# Trying replacements in a minibinder against a bacterial cupin

The target is a bacterial cupin type-2 domain-containing protein: MHYQHLAMFGAVALMAASALAQSSGLTRTLVGRADVSVPGREAVVARVEVAPGAYAGRHTHPGDEISYVMEGEAQLLIDGQSPRTVKAGESFVVPAGVVHDAHNSGSTATRVLGVYVVEKGKPLASPAP

The starting design is a 63-residue helical minibinder: MSAMERSLDESRKEIDDEEDVRWIKEAIKRFLEKFPDLPPDLRRFLEAYKRAAERRIEELEAQ

Computed backbone of the complex, before any changes:
């Protein structure tokens, strides 16, 4: 057993104990948070996984999402835009407040590094109709 | 070390699985390459996290 596991009690206790959101085959694992130069905002970094065949679920963020696809592929569904397939090696941006979804029609998990520059104190993701 | 870098150091202590740390380090590296025009404070945060992940991997490999 590594000493680092014991030290996790003394730091930020958010990461391994819970997913940030759990819906319809979407998992967000918090990587880190940091203040940014704009007061009232923070950067949230997460690993996002969409299970095979799953939808992330229609939602918004209280700030911009800047994302890079590490593994797999998904159909990115941003309101007001034509559907776009994104694959490993590709990136995308979702503006603050814009409703979007992602569908993994493949047979393997899709994994994304998501960087969210968002208002502090609000939920990272809010469901949308 | 800035307040942002100090906060990052505290967060890093919660990620101890070597496979996850390697994934995150590589993902941040590729993210930074893809987005050359990030706001400077965001770029500094991600670079500091990547460096800390690299050091953590070295520590885990030495055990």
């Amino acid at each position: 057993m590594h000493y680092q596991h014991l030290a996790m009690f003394g730091a930020v206790a958010l990461m391994a104990a819970s997913a940030l959101a759990q819906s319809s085959g979407l998992t967000r694992t918090l990587v880190g948070r940091a203040d940014v130069s704009v007061p009232g905002r923070e950067a949230v970094v997460a690993r996002v996984e969409v299970a095979p065949g799953a939808y992330a679920g229609r939602h918004t963020h209280p700030g911009d999402e800047i994302s890079y696809v590490m593994e797999g592929e998904a159909q990115l569904l941003i309101d007001g835009q034509s559907p776009r397939t994104v694959k490993a090696g590709e990136s995308f941006v979702v503006p603050a407040g814009v409703v979007h979804d992602a569908h993994n029609s493949g047979s393997t998990a899709t994994r994304v590094l998501g960087v969210y520059v968002v208002e502090k104190g609000k939920p990272l993701a809010s469901p949308a109709p | 070390m800035s307040a942002m870098e100090r906060s990052l150091d505290e967060s890093r202590k919660e990620i101890d699985d070597e496979e996850d740390v390697r994934w995150i380090k590589e993902a941040i590296k590729r993210f930074l390459e893809k987005f050359p025009d990030l706001p400077p404070d965001l770029r500094r945060f991600l670079e500091a996290y990547k460096r800390a992940a690299e050091r953590r991997i070295e520590e885990l490999e030495a055990q």

The site lies mostly on the target's strands, where hydrophobic V31, V45, I66, M70, L113 and V115 mix with Y68, R47 and E71. The binder's second helix lays W23, A27 and F31 across this surface, and its D20 forms a salt bridge with target R47. Its third helix contributes D41, L42, F45 and Y49.

All structures and binding effects here are computed predictions, not measurements. Each trial starts from the best design so far and is compared with it. Replacements always refer to binder residues.

## Trial 1: M4K

The M4K variant is predicted to bind the target about as well as the starting design. Position 4, in the first helix, makes no lasting target contact as methionine or lysine, so the added charge probably has little to act on. The binder moves somewhat, and M4 stays.

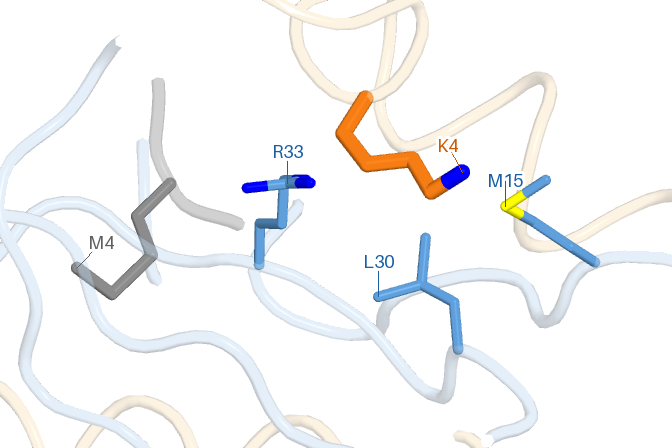
M4K near target M15, L30 and R33, with the old binder overlaid on the new pose, the old side chain gray, the new one orange and target residues blue. Here and below, any dashes link polar atoms that lie close in one sampled model; the text follows the consensus of the predictions, so the two can differ.

## Trial 2: F31I

Relative to the best design so far, F31I makes a poorer binder in the prediction. F31, in the second helix, rests against target I66, S67, Y68, L113 and V115. Isoleucine loses L113 and V115, suggesting that a shorter side chain branched close to the backbone cannot span this patch. New contacts elsewhere do not compensate, and F31 is retained.

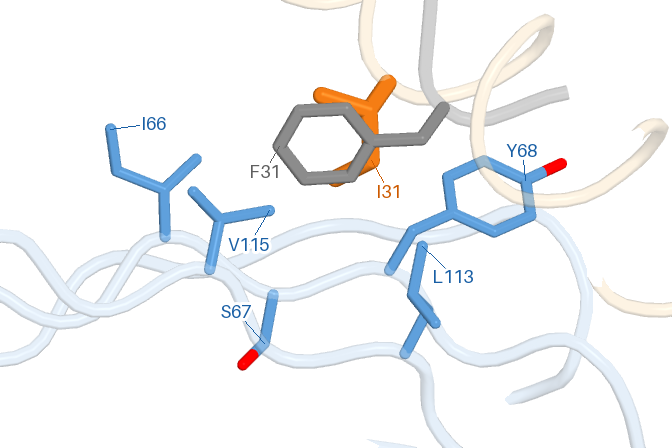
F31I among target I66, S67, Y68, L113 and V115.

## Trial 3: E14Y

Carrying E14Y, the binder is expected to roughly match the best design so far. E14, in the first helix, only grazes target M8, whereas tyrosine leans against target L30 in a shifted pose. An extra contact at the periphery apparently adds little, so it is not adopted.

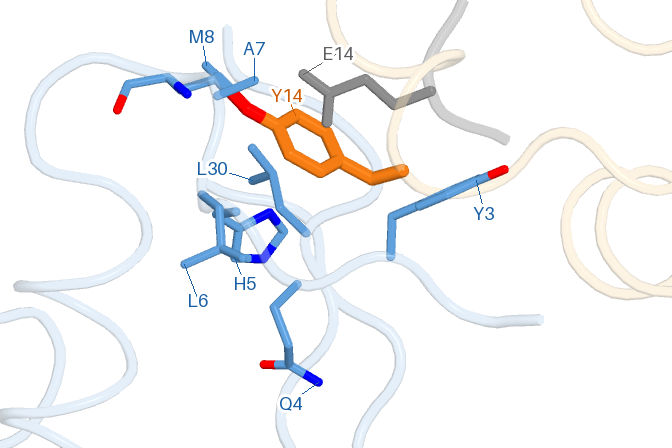
E14Y with target Y3 through M8 and L30, the old binder overlaid on the new pose.

## Trial 4: E14D

Introducing E14D leaves predicted binding essentially intact. Aspartate keeps the negative charge on a shorter side chain and finds no stable partner. The faint contact with target M8 seems dispensable, and the design is unchanged.

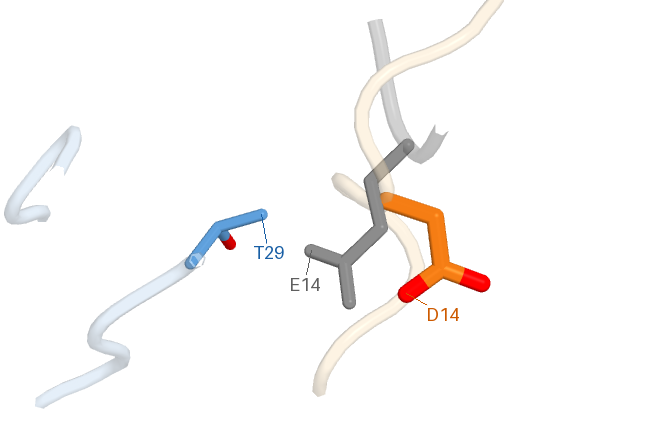
E14D near target T29, with the old binder overlaid on the new pose.

## Trial 5: E26R+L42F

E26R+L42F brings a large loss in predicted affinity. In the second helix, E26 lies against target M70, while the oppositely charged arginine only brushes M70 and E71. In the third, L42 contacts target V115, and phenylalanine reaches A43 and V117 too. The bulkier ring may disturb how the binder sits, but its effect cannot be separated from the charge reversal. Both are discarded.

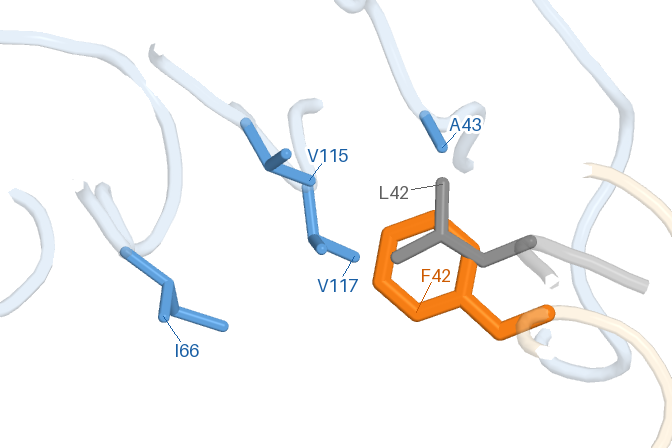
L42F beside target A43, I66, V115 and V117.

## Trial 6: E14Q+F31L

The likely effect of E14Q+F31L is that binding gets neither stronger nor weaker. Q14 has no settled contact. L31 loses target V115 but, unlike isoleucine, still reaches L113, and binder I28, F35 and L42 pick up target L113, V93 and V117, respectively. Leucine branches farther from the backbone, which may help it stand in for the ring. Neither replacement is kept.

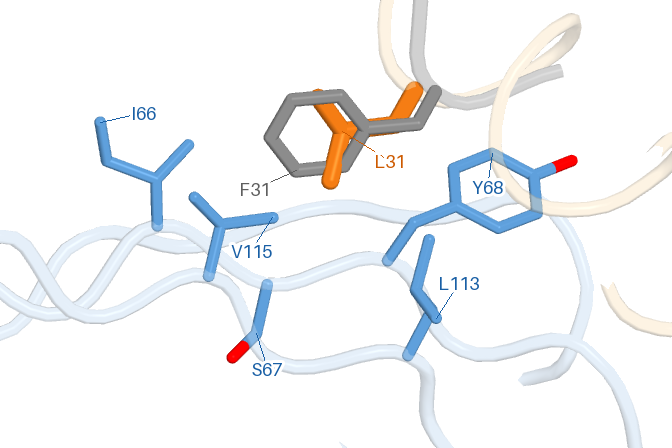
F31L among target I66, S67, Y68, L113 and V115.

## Trial 7: E14R+F31L

The E14R+F31L variant is predicted to be about as able to bind as the best design so far. R14 finds no regular partner, and this time L31 preserves all of phenylalanine's contacts, including target V115. Position 31 therefore seems to need hydrophobic reach more than aromaticity. The starting design remains in place.

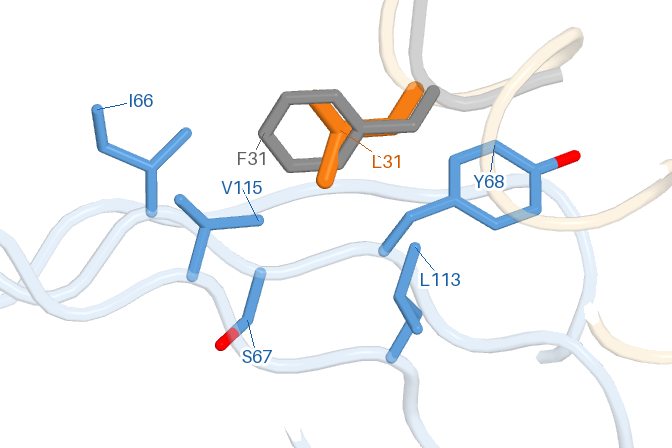
F31L with target I66, S67, Y68, L113 and V115.

## Trial 8: E14A+F31N

Relative to the best design so far, E14A+F31N makes a far poorer predicted binder. The complex cannot be modelled reliably, so there are no new contacts to read. Given the tolerance of position 14, the likelier cause is a small polar amide facing target I66, L113 and V115, though this pair cannot prove it. Both are dropped.

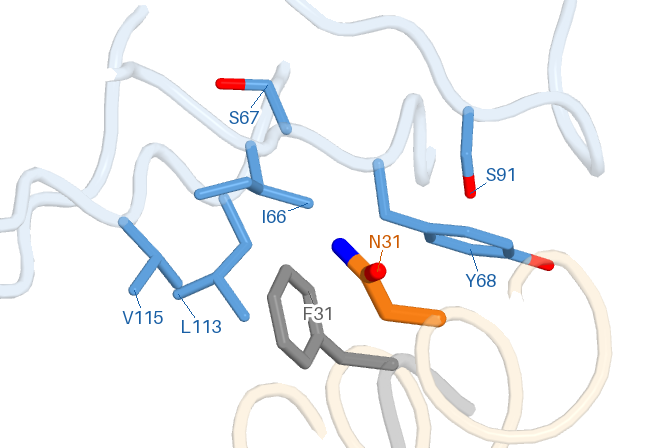
F31N with target I66, S67, Y68, S91, L113 and V115.

## Trial 9: S7D+L42A

With S7D+L42A, the binder falls far short of the best design so far in predicted binding. S7, in the first helix, only skims target R33, and aspartate holds no contact. A42 loses target V115 and merely grazes D35, V36 and A43. Removing leucine's hydrophobic bulk plausibly leaves a gap, although S7D may contribute. Neither is carried forward.

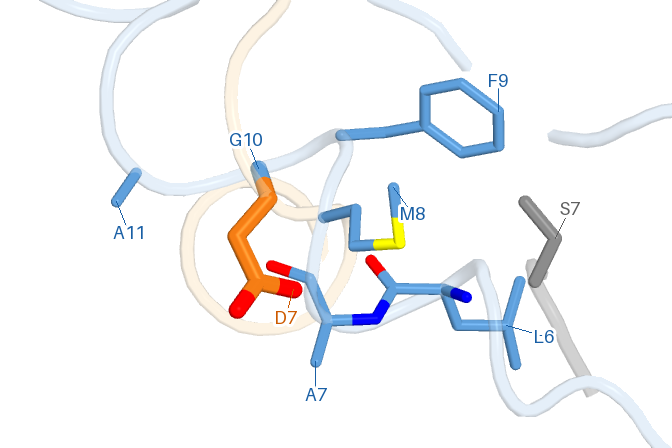
S7D near target L6 through A11, with the old binder overlaid on the new pose.

## Trial 10: I28A+K34R

Introducing I28A+K34R lowers predicted binding. Position 28, in the second helix, has only marginal contact with target L113 before and after. K34 lies against target Y68 and S91, and arginine keeps Y68 while forming a hydrogen bond to S91. These contacts do not explain the loss; alanine might weaken the binder's own core. The pair is set aside.

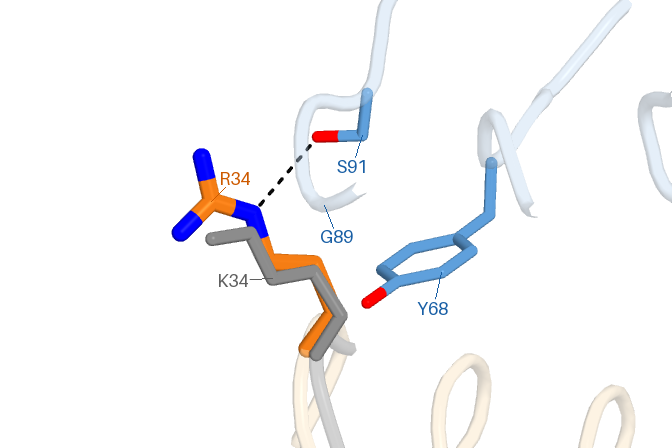
K34R beside target Y68, G89 and S91.

## Trial 11: F45I

F45I yields a gain in predicted affinity. F45, in the third helix, spreads over target R33, A34, A43 and V45, while the smaller isoleucine contacts A34 and V36. As the binder resettles, its L42 reaches target V117 and its L46 meets target V45, although Y49 loses its hydrogen bond to the backbone of target V31. Removing the ring may let neighboring leucines fit more closely against the strands. This variant becomes the best design so far.

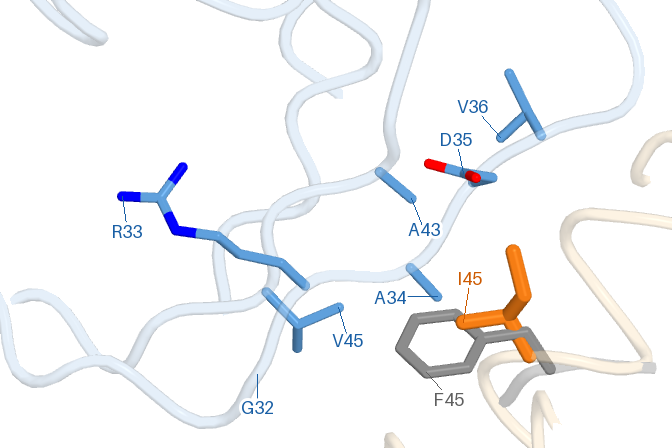
F45I with target G32 through V36, A43 and V45.

## Trial 12: M4K

On the F45I background, M4K is expected to make binding neither stronger nor weaker. Methionine has no persistent contact, and lysine only brushes target Y3, H5 and L6 in a shifted pose. Such glancing contacts seem to add little, and M4 stays.

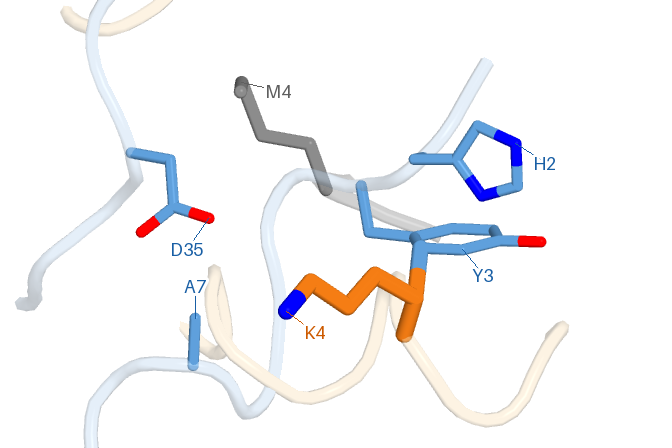
M4K near target H2, Y3, A7 and D35, with the old binder overlaid on the new pose.

## Trial 13: W23F+D41S

The W23F+D41S variant is predicted to be less able to bind the target. W23 sits against target R47, M70, R111 and L113 and hydrogen-bonds to E71. Phenylalanine, smaller and lacking the indole NH, loses both L113 and that bond. At position 41, serine keeps the hydrogen bond to the backbone of target S37 but gives up the other bond to S37 and the contact with V36. Either replacement could contribute, and both are rejected.

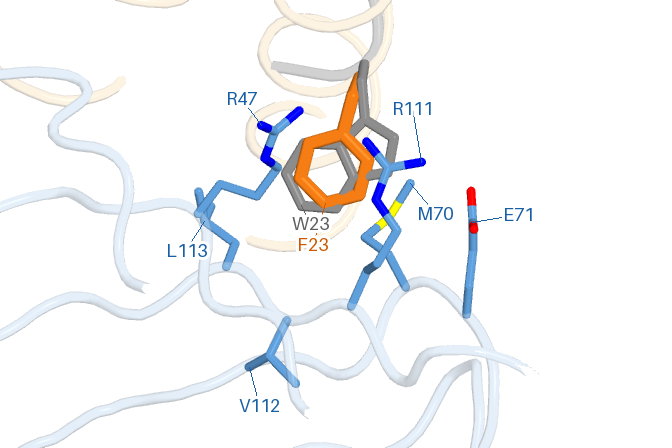
W23F among target R47, M70, E71, R111, V112 and L113.

## Trial 14: S11D+R12H

Relative to the best design so far, S11D+R12H gives a roughly equivalent predicted binder. In the first helix, S11 skims target V31, G32 and R33, while aspartate settles against G32. Position 12 only grazes target V31 as arginine or histidine. These edge contacts appear to matter little, and neither replacement is adopted.

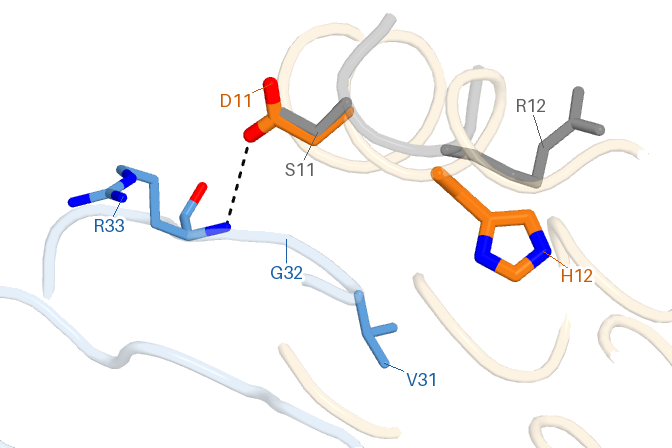
S11D+R12H alongside target V31, G32 and R33.

## Trial 15: M4K+S11E

Carrying M4K+S11E, the binder about equals the best design so far in predicted binding. Neither new side chain holds a target contact. Losing serine's light contact with target V31 through R33 seems to cost little, and the design keeps F45I alone.

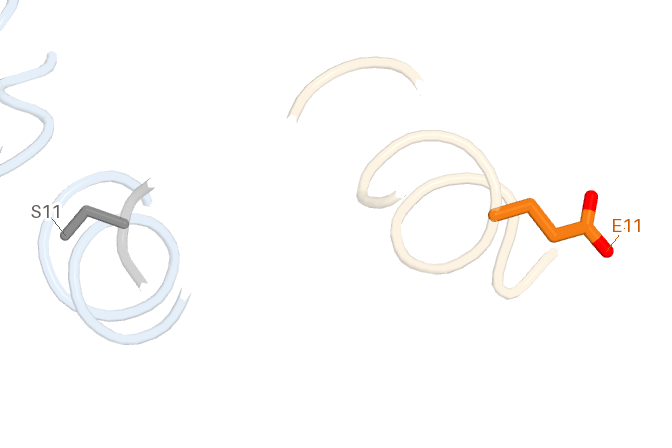
S11E with the old binder overlaid on the new pose and no target residue close enough to draw.

## Trial 16: R12M+Y49L

Introducing R12M+Y49L raises predicted binding. M12, like arginine, only brushes target V31. Y49, in the third helix, contacts target G32 and hydrogen-bonds to the backbone of R33; leucine trades these for nonpolar contacts with target V31 and V45. Binder M4 and L8 now meet target A34 and G32, while F31 loses Y68. Leucine's fit against the valines is a plausible explanation, but R12M may share the credit. Both join F45I in the best design so far.

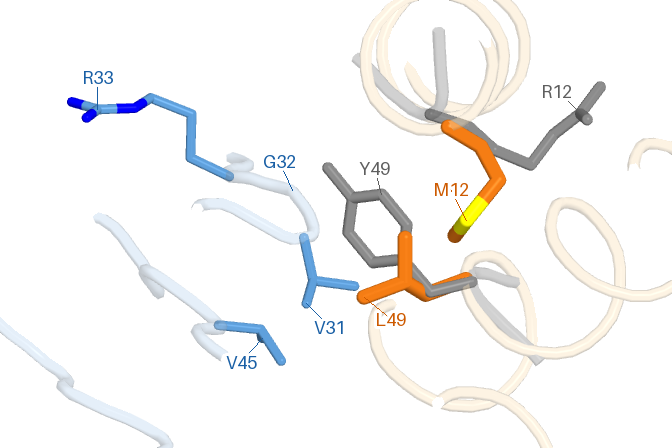
R12M+Y49L with target V31, G32, R33 and V45.

## Trial 17: L49V

L49V leaves predicted affinity about level. The shorter valine only just reaches target V31 and V45, while binder I45 gains target A43. That gain may offset the looser fit, or close contact at position 49 may be unnecessary. L49 is retained.

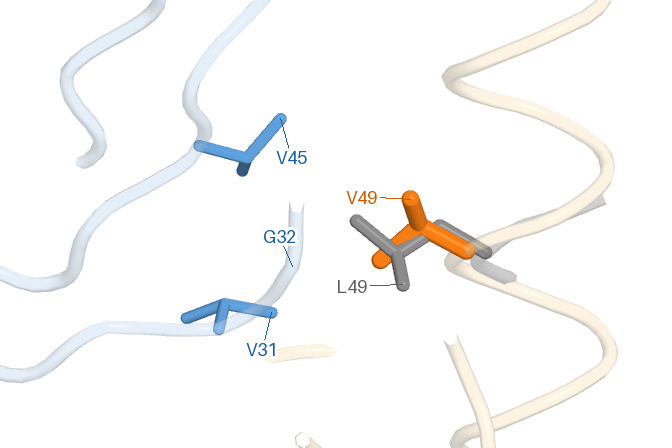
L49V near target V31, G32 and V45.

## Trial 18: D41G

The predicted effect of D41G is that binding stays much the same. D41, early in the third helix, contacts target V36 and S37 and hydrogen-bonds to S37. Glycine loses all of this, so these loop contacts may bring little net benefit, perhaps because water can satisfy the same polar groups. This also points to W23F as the likelier cause of the loss in trial 13. D41 stays.

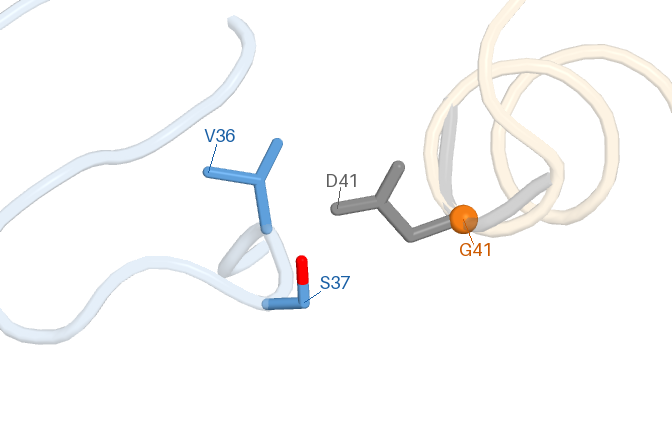
D41G beside target V36 and S37.

## The final design

The best design overall carries R12M+F45I+Y49L: MSAMERSLDESMKEIDDEEDVRWIKEAIKRFLEKFPDLPPDLRRILEALKRAAERRIEELEAQ

It is predicted to bind far better than the starting design, and its interface is modelled with confidence.

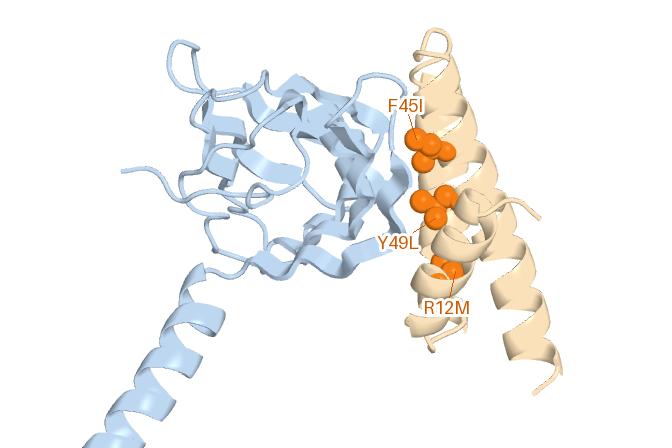
The final complex, with the target pale blue, the binder pale orange and the side chains that differ from the start as orange spheres.

## What this target wants from a binder

The predictions favor large hydrophobic side chains on the second helix. Binder position 31 needs to reach across target I66 and L113, which phenylalanine and leucine both do. W23 combines broad contact around target R47, M70 and L113 with a hydrogen bond to E71. The neighboring salt bridge from binder D20 to target R47 is present at start and finish, though its contribution is untested.

On the third helix, they favor medium aliphatic side chains: leucine at 42 against target V115 and V117, isoleucine at 45 against A34, and leucine or valine at 49 near V31 and V45. Binder positions 4, 11, 14 and 41 appear tolerant.

The predictions argue against isoleucine at 31. With less certainty, since each comes paired with another replacement, they also disfavor asparagine at 31, alanine or phenylalanine at 42 and phenylalanine at 23, along with E26R, I28A and K34R. Overall, a well-sized nonpolar fit against the strands appears to matter more than extra hydrogen bonds or contacts at the rim.